The target is a bacterial GIY-YIG domain-containing protein.

Target sequence: MNEKVYFVYLLASGRNGTLYAGSTSHLVHRVFQHKSGTFDGFTRMHRVDRLVWFEVHGSAREMVVRERRIKEWQRAWKIELIEAMNPRWHDLYGELLGGVSLRPE

Starting nanobody, numbered sequentially along the chain: EVQLVESGGGLVQPGGSLRLSCAASGFTSDSILYYWVRQAPGKGLEWVSEIRQADGETKYPQSVRGRFTISRDNAKNTLYLQMNSLRPEDTAVYYCAKLVVRRVSGSGRVSRIVRGQGTLVTVSS

The predicted pose of the binder on its target:
Amino acid sequence: MNEKVYFVYLLASGRNGTLYAGSTSHLVHRVFQHKSGTFDGFTRMHRVDRLVWFEVHGSAREMVVRERRIKEWQRAWKIELIEAMNPRWHDLYGELLGGVSLRPE
Amino acid sequence: EVQLVESGGGLVQPGGSLRLSCAASGFTSDSILYYWVRQAPGKGLEWVSEIRQADGETKYPQSVRGRFTISRDNAKNTLYLQMNSLRPEDTAVYYCAKLVVRRVSGSGRVSRIVRGQGTLVTVSS
């Protein structure tokens, strides 16, 4: 099956820090861009570059709808989403590069 | 169980070339992203390339763009990293990795990262 998949993600500046929601079809590249400050002025300026949550979708439409909903959520709901799978707000980018197993989505 | 084994590392002079291989065994049809990372002596892990399984679109950081090329041979289940115009700062252990999504009973999906044990590349005169 050569189905293209898509990612919706949340970045944080730290535990309980400033949040940023985005989407991409190239997760590792996109998080690298945020960390290197070459994608988005807001995340660069506020150092919002810790990957704290992501979700996999089977279509671009699902990704866009989900991203839009998450961006409109209250902060408390975003925190609840993060802490359900990543209660200590670990930077999942290190896990992506280090090859550890991730929790089911 | 999916396993990844890197090969092709070695000693090369500055300006030289190497091609790294990453052989995958086991079930690989659920792989969605493949990528290479490296770790220079005393440094942290650094992402160096990514290829999307579905259509082969590639991405690179500025530090290797134009010198490194990631590719995949689906028939052989093998990922490659062609490294040209090598520099001493490219010296590192290179790891291949992939993000796998498996469907489980019902509608659930599980994401998993698989990384190999690495292959050493030394660029030195």

All structures and binding changes described here are a computational model's predictions, not laboratory observations.

The first variant carried A54D+K59Q, two swaps in the binder's CDR2 loop, and the model said they weakened the interface. Asp54 lay against target Lys4 as the alanine had, while Gln59 kept the lysine's contacts with target His26 and His29 and added a hydrogen bond to His29. Nearby, binder Arg52 rearranged its hydrogen bonds. None of this clearly explained the loss, and the starting design remained the reference, the best so far against which each variant was judged.

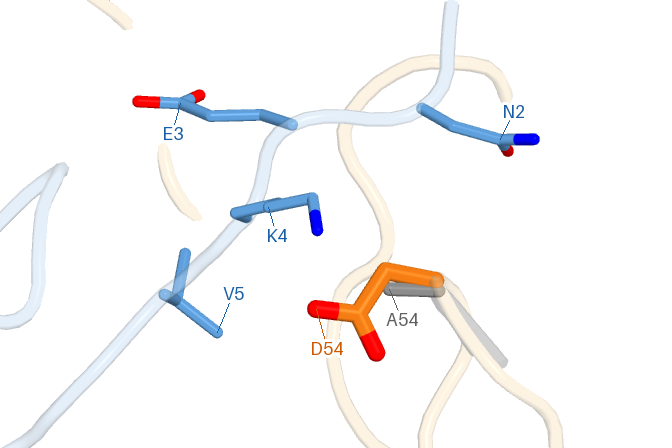
Close-up of A54D, with the old side chain in gray, the new one in orange, and target Asn2, Glu3, Lys4 and Val5 in blue. Here and below, any dashes link polar atoms that lie close in one sampled model; a bond that most other predictions lack is treated as absent in the text.

With L33I+E57T, the complex was predicted to form less readily. In the reference, Leu33 in CDR1 rested on target Phe7, and Glu57 in CDR2 touched and hydrogen-bonded to target His26. The model could not place the variant reliably, so the fate of those contacts was unknown. Neither swap was kept.

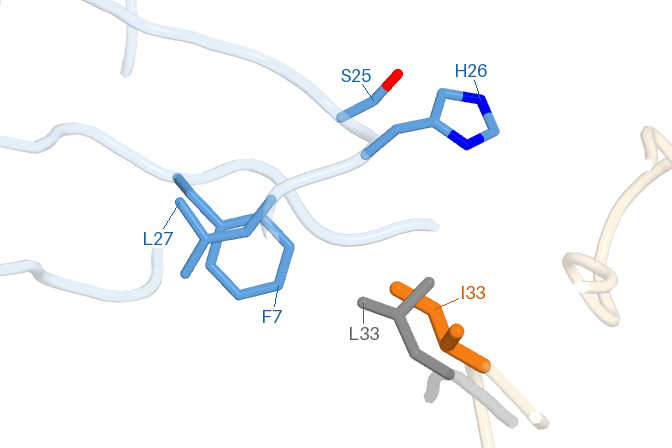
Close-up of L33I with target Phe7, Ser25, His26 and Leu27.

For I113V in CDR3, the prediction was favorable. Isoleucine had touched target Leu96, Gly99 and Leu102, whereas valine, one carbon smaller, touched only Leu96. The smaller hydrophobic side chain may have fitted more comfortably, though the contacts alone did not explain the gain. This variant became the reference.

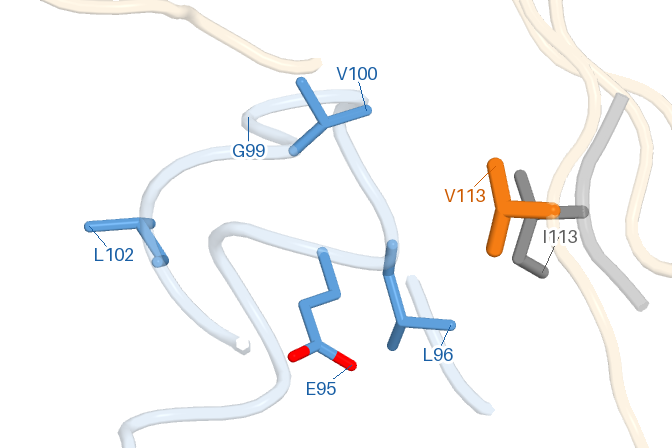
Close-up of I113V with target Glu95, Leu96, Gly99 and Leu102.

In the I32F variant, the modelled interaction with the target was about as strong as before. Isoleucine at this CDR1 position had reached both Val5 and Phe7 of the target. The larger phenylalanine kept only Val5, while binder Glu50 gained a hydrogen bond to the backbone of target Val28. The ring brought no net benefit, and Ile32 stayed.

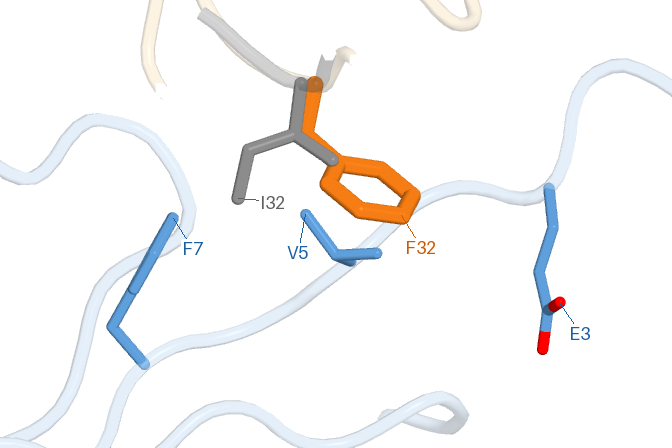
Close-up of I32F with target Glu3, Val5 and Phe7.

After Y35F in CDR1, the binder was expected to bind more loosely. Tyrosine had sat against target Val28 and Leu96 and hydrogen-bonded to the Leu96 backbone. Phenylalanine kept that packing and added target Leu97, but lacked the hydroxyl needed for the bond. That loss may have mattered in this particular design, and the swap was dropped.

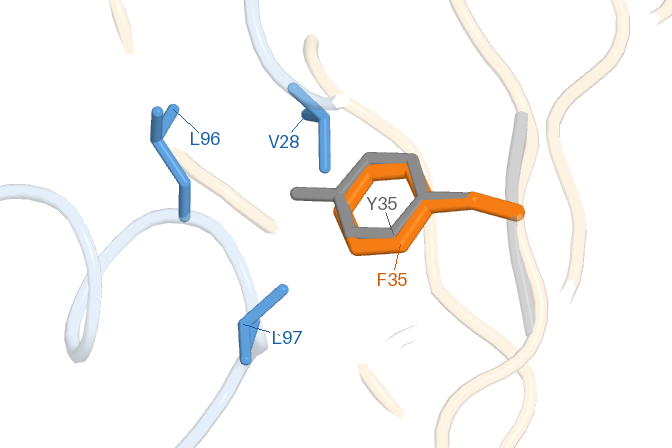
Close-up of Y35F with target Val28, Leu96 and Leu97.

According to the model, L33M strengthened the interface. Where leucine had leaned on target Phe7, the longer, more flexible methionine reached target His26, and binder Arg52 gained a hydrogen bond to the backbone of target Ser25. Meanwhile, binder Ile32 let go of Phe7, and binder Tyr35 lost its hold on target Leu96, hydrogen bond included. A better fit at the His26 loop may have outweighed those losses. Met33 joined Val113 in the reference.

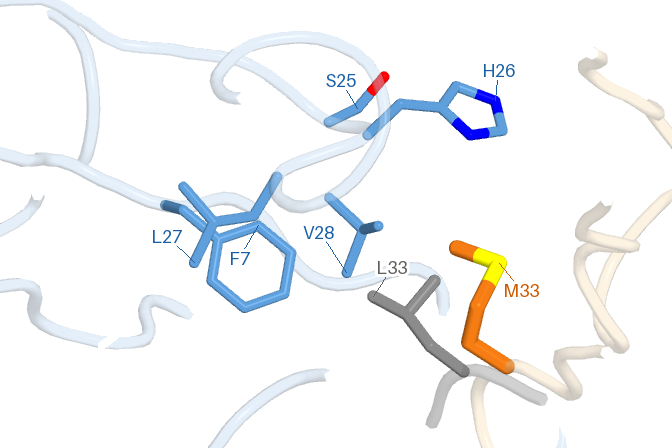
Close-up of L33M with target Phe7, Ser25, His26 and Val28.

When the binder took on S111L in CDR3, its complex was predicted to form more readily. Serine had only grazed target Phe54 and Val56, but leucine settled against target Phe7 and Phe54. Covering these aromatic rings with a hydrophobic side chain was a plausible source of the gain. Elsewhere, binder Tyr35 traded target Val28 for Leu96 and Leu97 and recovered its hydrogen bond, while binder Leu99 lost touch with Phe7. Leu111 was carried forward.

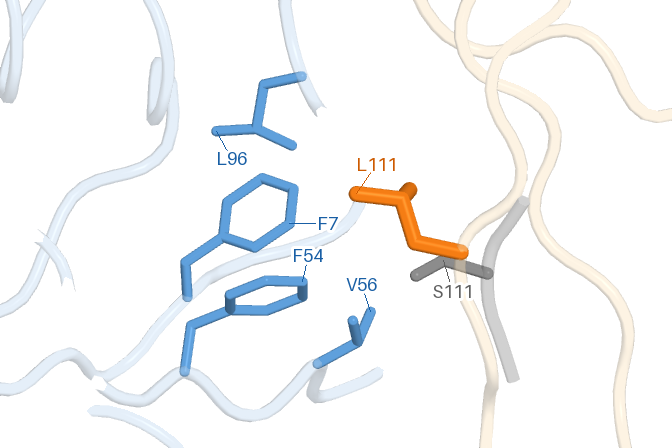
Close-up of S111L with target Phe7, Phe54, Val56 and Leu96.

The computed effect of K59Y was unfavorable. Tyrosine touched target His26 and His29 just as lysine had, but its CDR2 neighbors lost ground. Arg52 gave up target Lys4 and a hydrogen bond to the Ser25 backbone, and Glu57 lost its bond to His26. Removing the lysine may have unsettled this polar cluster, and the reference kept Lys59.

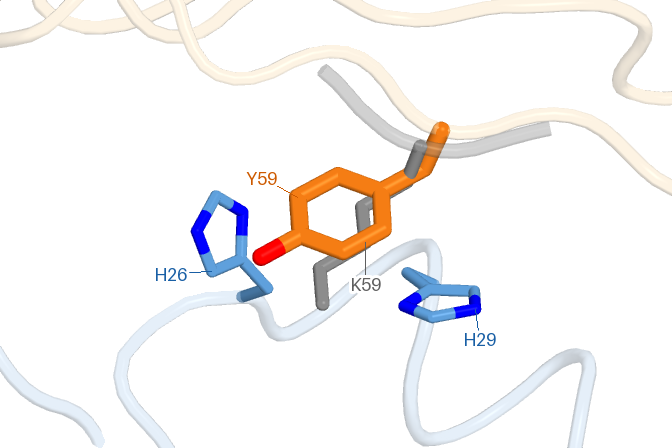
Close-up of K59Y with target His26 and His29.

In the K59S variant, the predicted interaction was weakened. The short serine touched and hydrogen-bonded to target His29 but no longer reached His26, and binder Arg52 again lost its bond to the backbone of target Ser25. Glutamine, tyrosine and serine all lack lysine's positive charge, which suggested that the charge mattered, although glutamine had been tried only alongside another swap. Lys59 stayed.

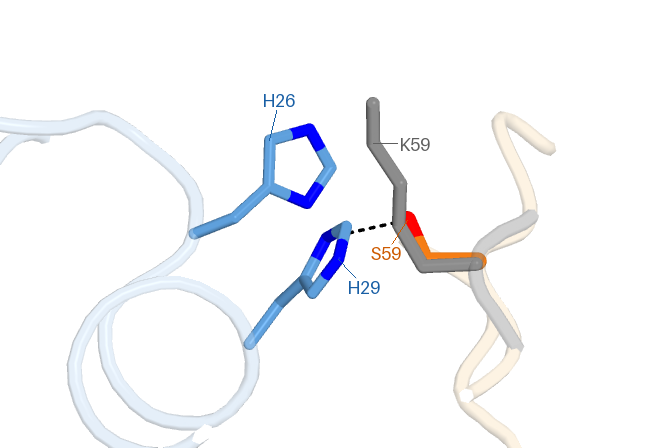
Close-up of K59S with target His26 and His29.

After Y35F, now made with Met33 and Leu111 in place, the binder was expected to bind much as before. Phenylalanine held on to target Leu97 but lost tyrosine's packing and hydrogen bond with Leu96. The same swap had been costly earlier, so the hydroxyl's value apparently depended on the surrounding residues. The reference was unchanged.

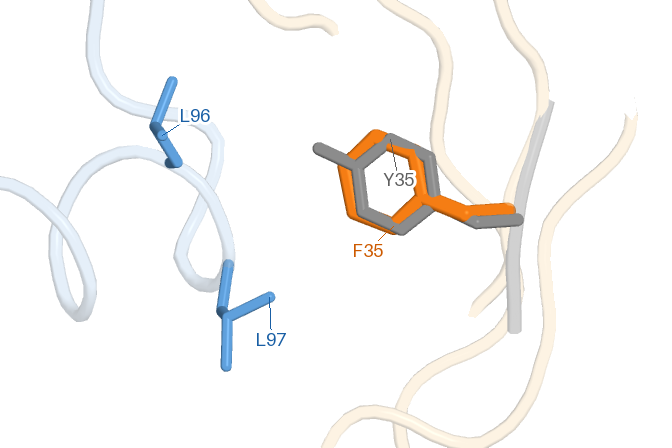
Close-up of Y35F with target Leu96 and Leu97.

The model said R52Y+L99M left the interface about as strong as it was. Arg52 had hydrogen-bonded to target Ser25 and His26, but had also held its positive charge near that of target Lys4. Tyrosine simply lay against His26, so relief from repulsion may have offset the missing bonds. In CDR3, Met99 only brushed the target, as leucine had. Neither swap was adopted.

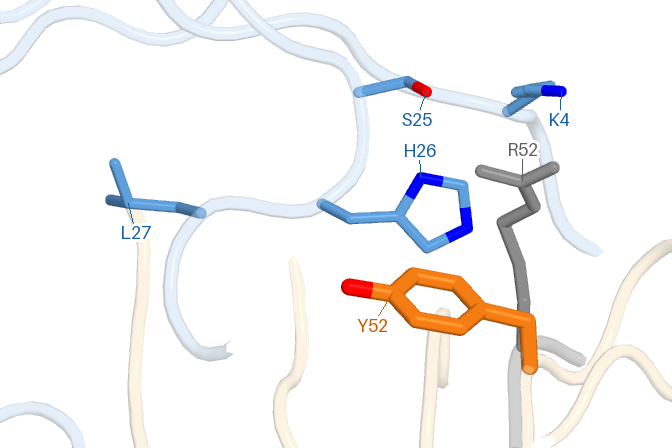
Close-up of R52Y with target Lys4, Ser25, His26 and Leu27.

With L111V, the complex was predicted to form about as readily. Leucine had covered target Phe7 and Phe54, and valine covered Phe54 and Val56 instead. Hydrophobic contact with this patch seemed to matter more than the exact shape of the side chain. The reference retained Leu111.

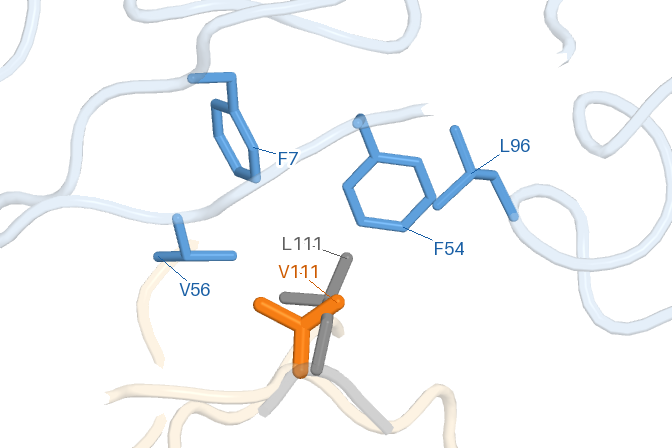
Close-up of L111V with target Phe7, Phe54, Val56 and Leu96.

For Y35E+E57D, the computed verdict was favorable. Glu35 rested against target Val28, giving up tyrosine's contacts with Leu96 and Leu97. The shorter Asp57 preserved the hydrogen bond to target His26 without glutamate's packing there. Binder Val101 gained contact with target Val56, while binder Glu50 lost its bond to His26. These shifts offered no obvious explanation, and neither swap could be credited alone. Both entered the reference.

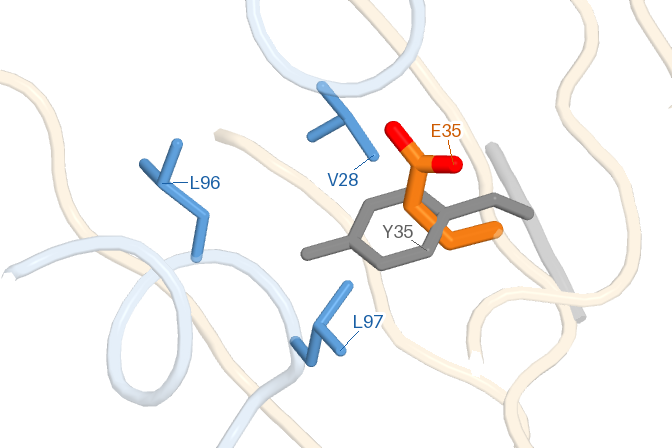
Close-up of Y35E with target Val28, Leu96 and Leu97.

In the R52Y+L99V variant, the modelled interaction was preserved. Tyr52 exchanged arginine's hydrogen bond to target Ser25 for contact with His26, and Val99, like the leucine before it, hardly reached the target. Both positions again looked tolerant, though paired swaps can hide opposing effects. The reference stood.

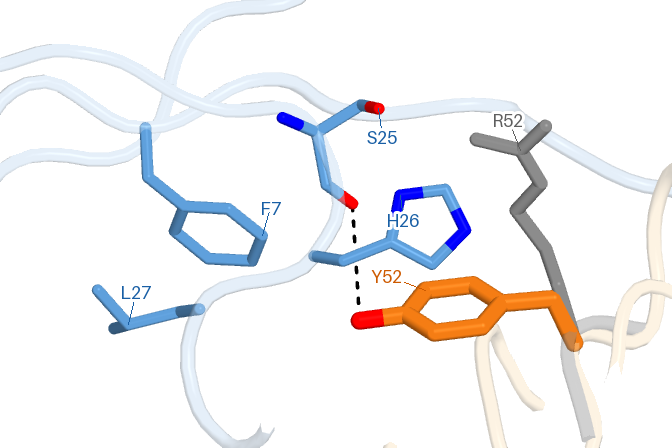
Close-up of R52Y with target Phe7, Ser25, His26 and Leu27.

After E35S, the binder was expected to bind about as tightly as before. Serine lost glutamate's contact with target Val28 and found no lasting partner, while binder Glu50 and Arg52 both gained hydrogen bonds to target His26. This suggested that the design needed neither a negative charge nor a direct contact at position 35. With nothing gained, Glu35 stayed.

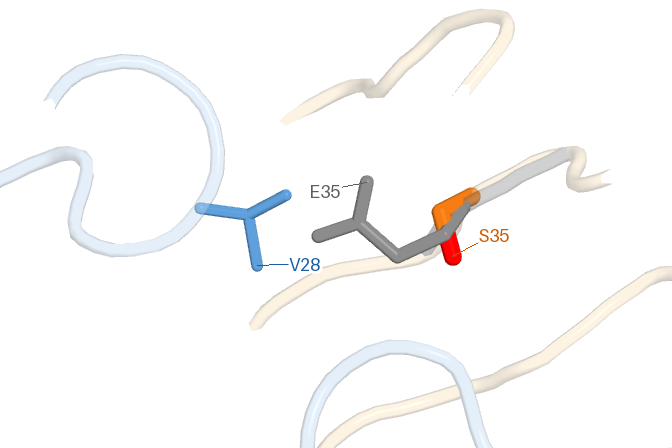
Close-up of E35S with target Val28.

By the model's account, A97Y greatly weakened the interface. Alanine, at the base of CDR3, had scarcely touched target Leu97. Tyrosine pressed against target Leu97 and Gly98 and hydrogen-bonded to their backbones, but binder Arg103 lost its salt bridge with target Glu3, and binder Val113 came away from target Leu96. The bulky ring may have pushed CDR3 out of position, and the swap was discarded.

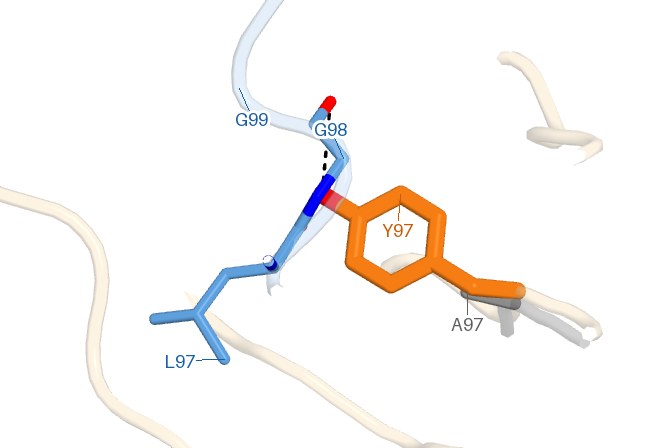
Close-up of A97Y with target Leu97, Gly98 and Gly99.

The best design overall carried L33M+Y35E+E57D+S111L+I113V. It was predicted to bind far better than the starting nanobody, and its interface was modelled with confidence.

Final sequence: EVQLVESGGGLVQPGGSLRLSCAASGFTSDSIMYEWVRQAPGKGLEWVSEIRQADGDTKYPQSVRGRFTISRDNAKNTLYLQMNSLRPEDTAVYYCAKLVVRRVSGSGRVLRVVRGQGTLVTVSS

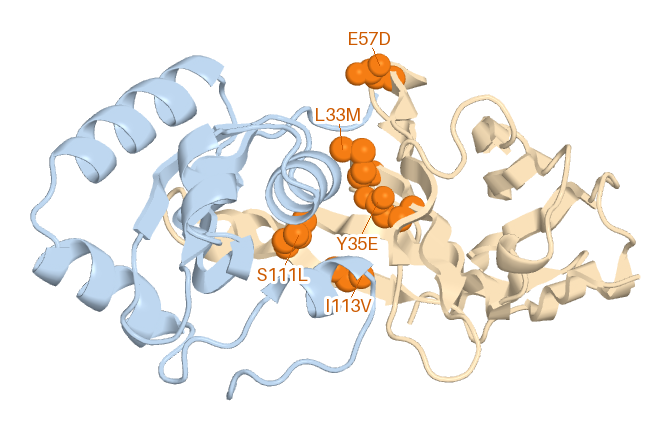
The whole final complex, with the target in pale blue, the binder in pale orange, and side chains that differ from the start as orange spheres.

The predictions favored a binder that covered the target's hydrophobic patches with modestly sized nonpolar side chains. In CDR3, that meant leucine or valine at 111 against target Phe54, and valine over isoleucine at 113 against target Leu96. In CDR1, methionine was preferred to leucine at 33, although its contact with target His26 did not persist in the final model. Framework residues, never varied, supplied more cover: Val37, Leu45 and Trp47 met target Leu97, and Trp47 and Pro61 met target Phe32.

Around the target's histidines, the favored design had lysine at 59 and an acidic side chain at 57 to hydrogen-bond with His26. Binder Arg103 and Arg109, also never varied, formed salt bridges with target Glu3. Binder positions 32, 52 and 99 appeared more forgiving, as did 35 in the later designs. The predictions argued against replacing Lys59, leaving a small polar serine at 111 and, most strongly, putting a bulky ring in place of Ala97, even when a swap brought new hydrogen bonds of its own.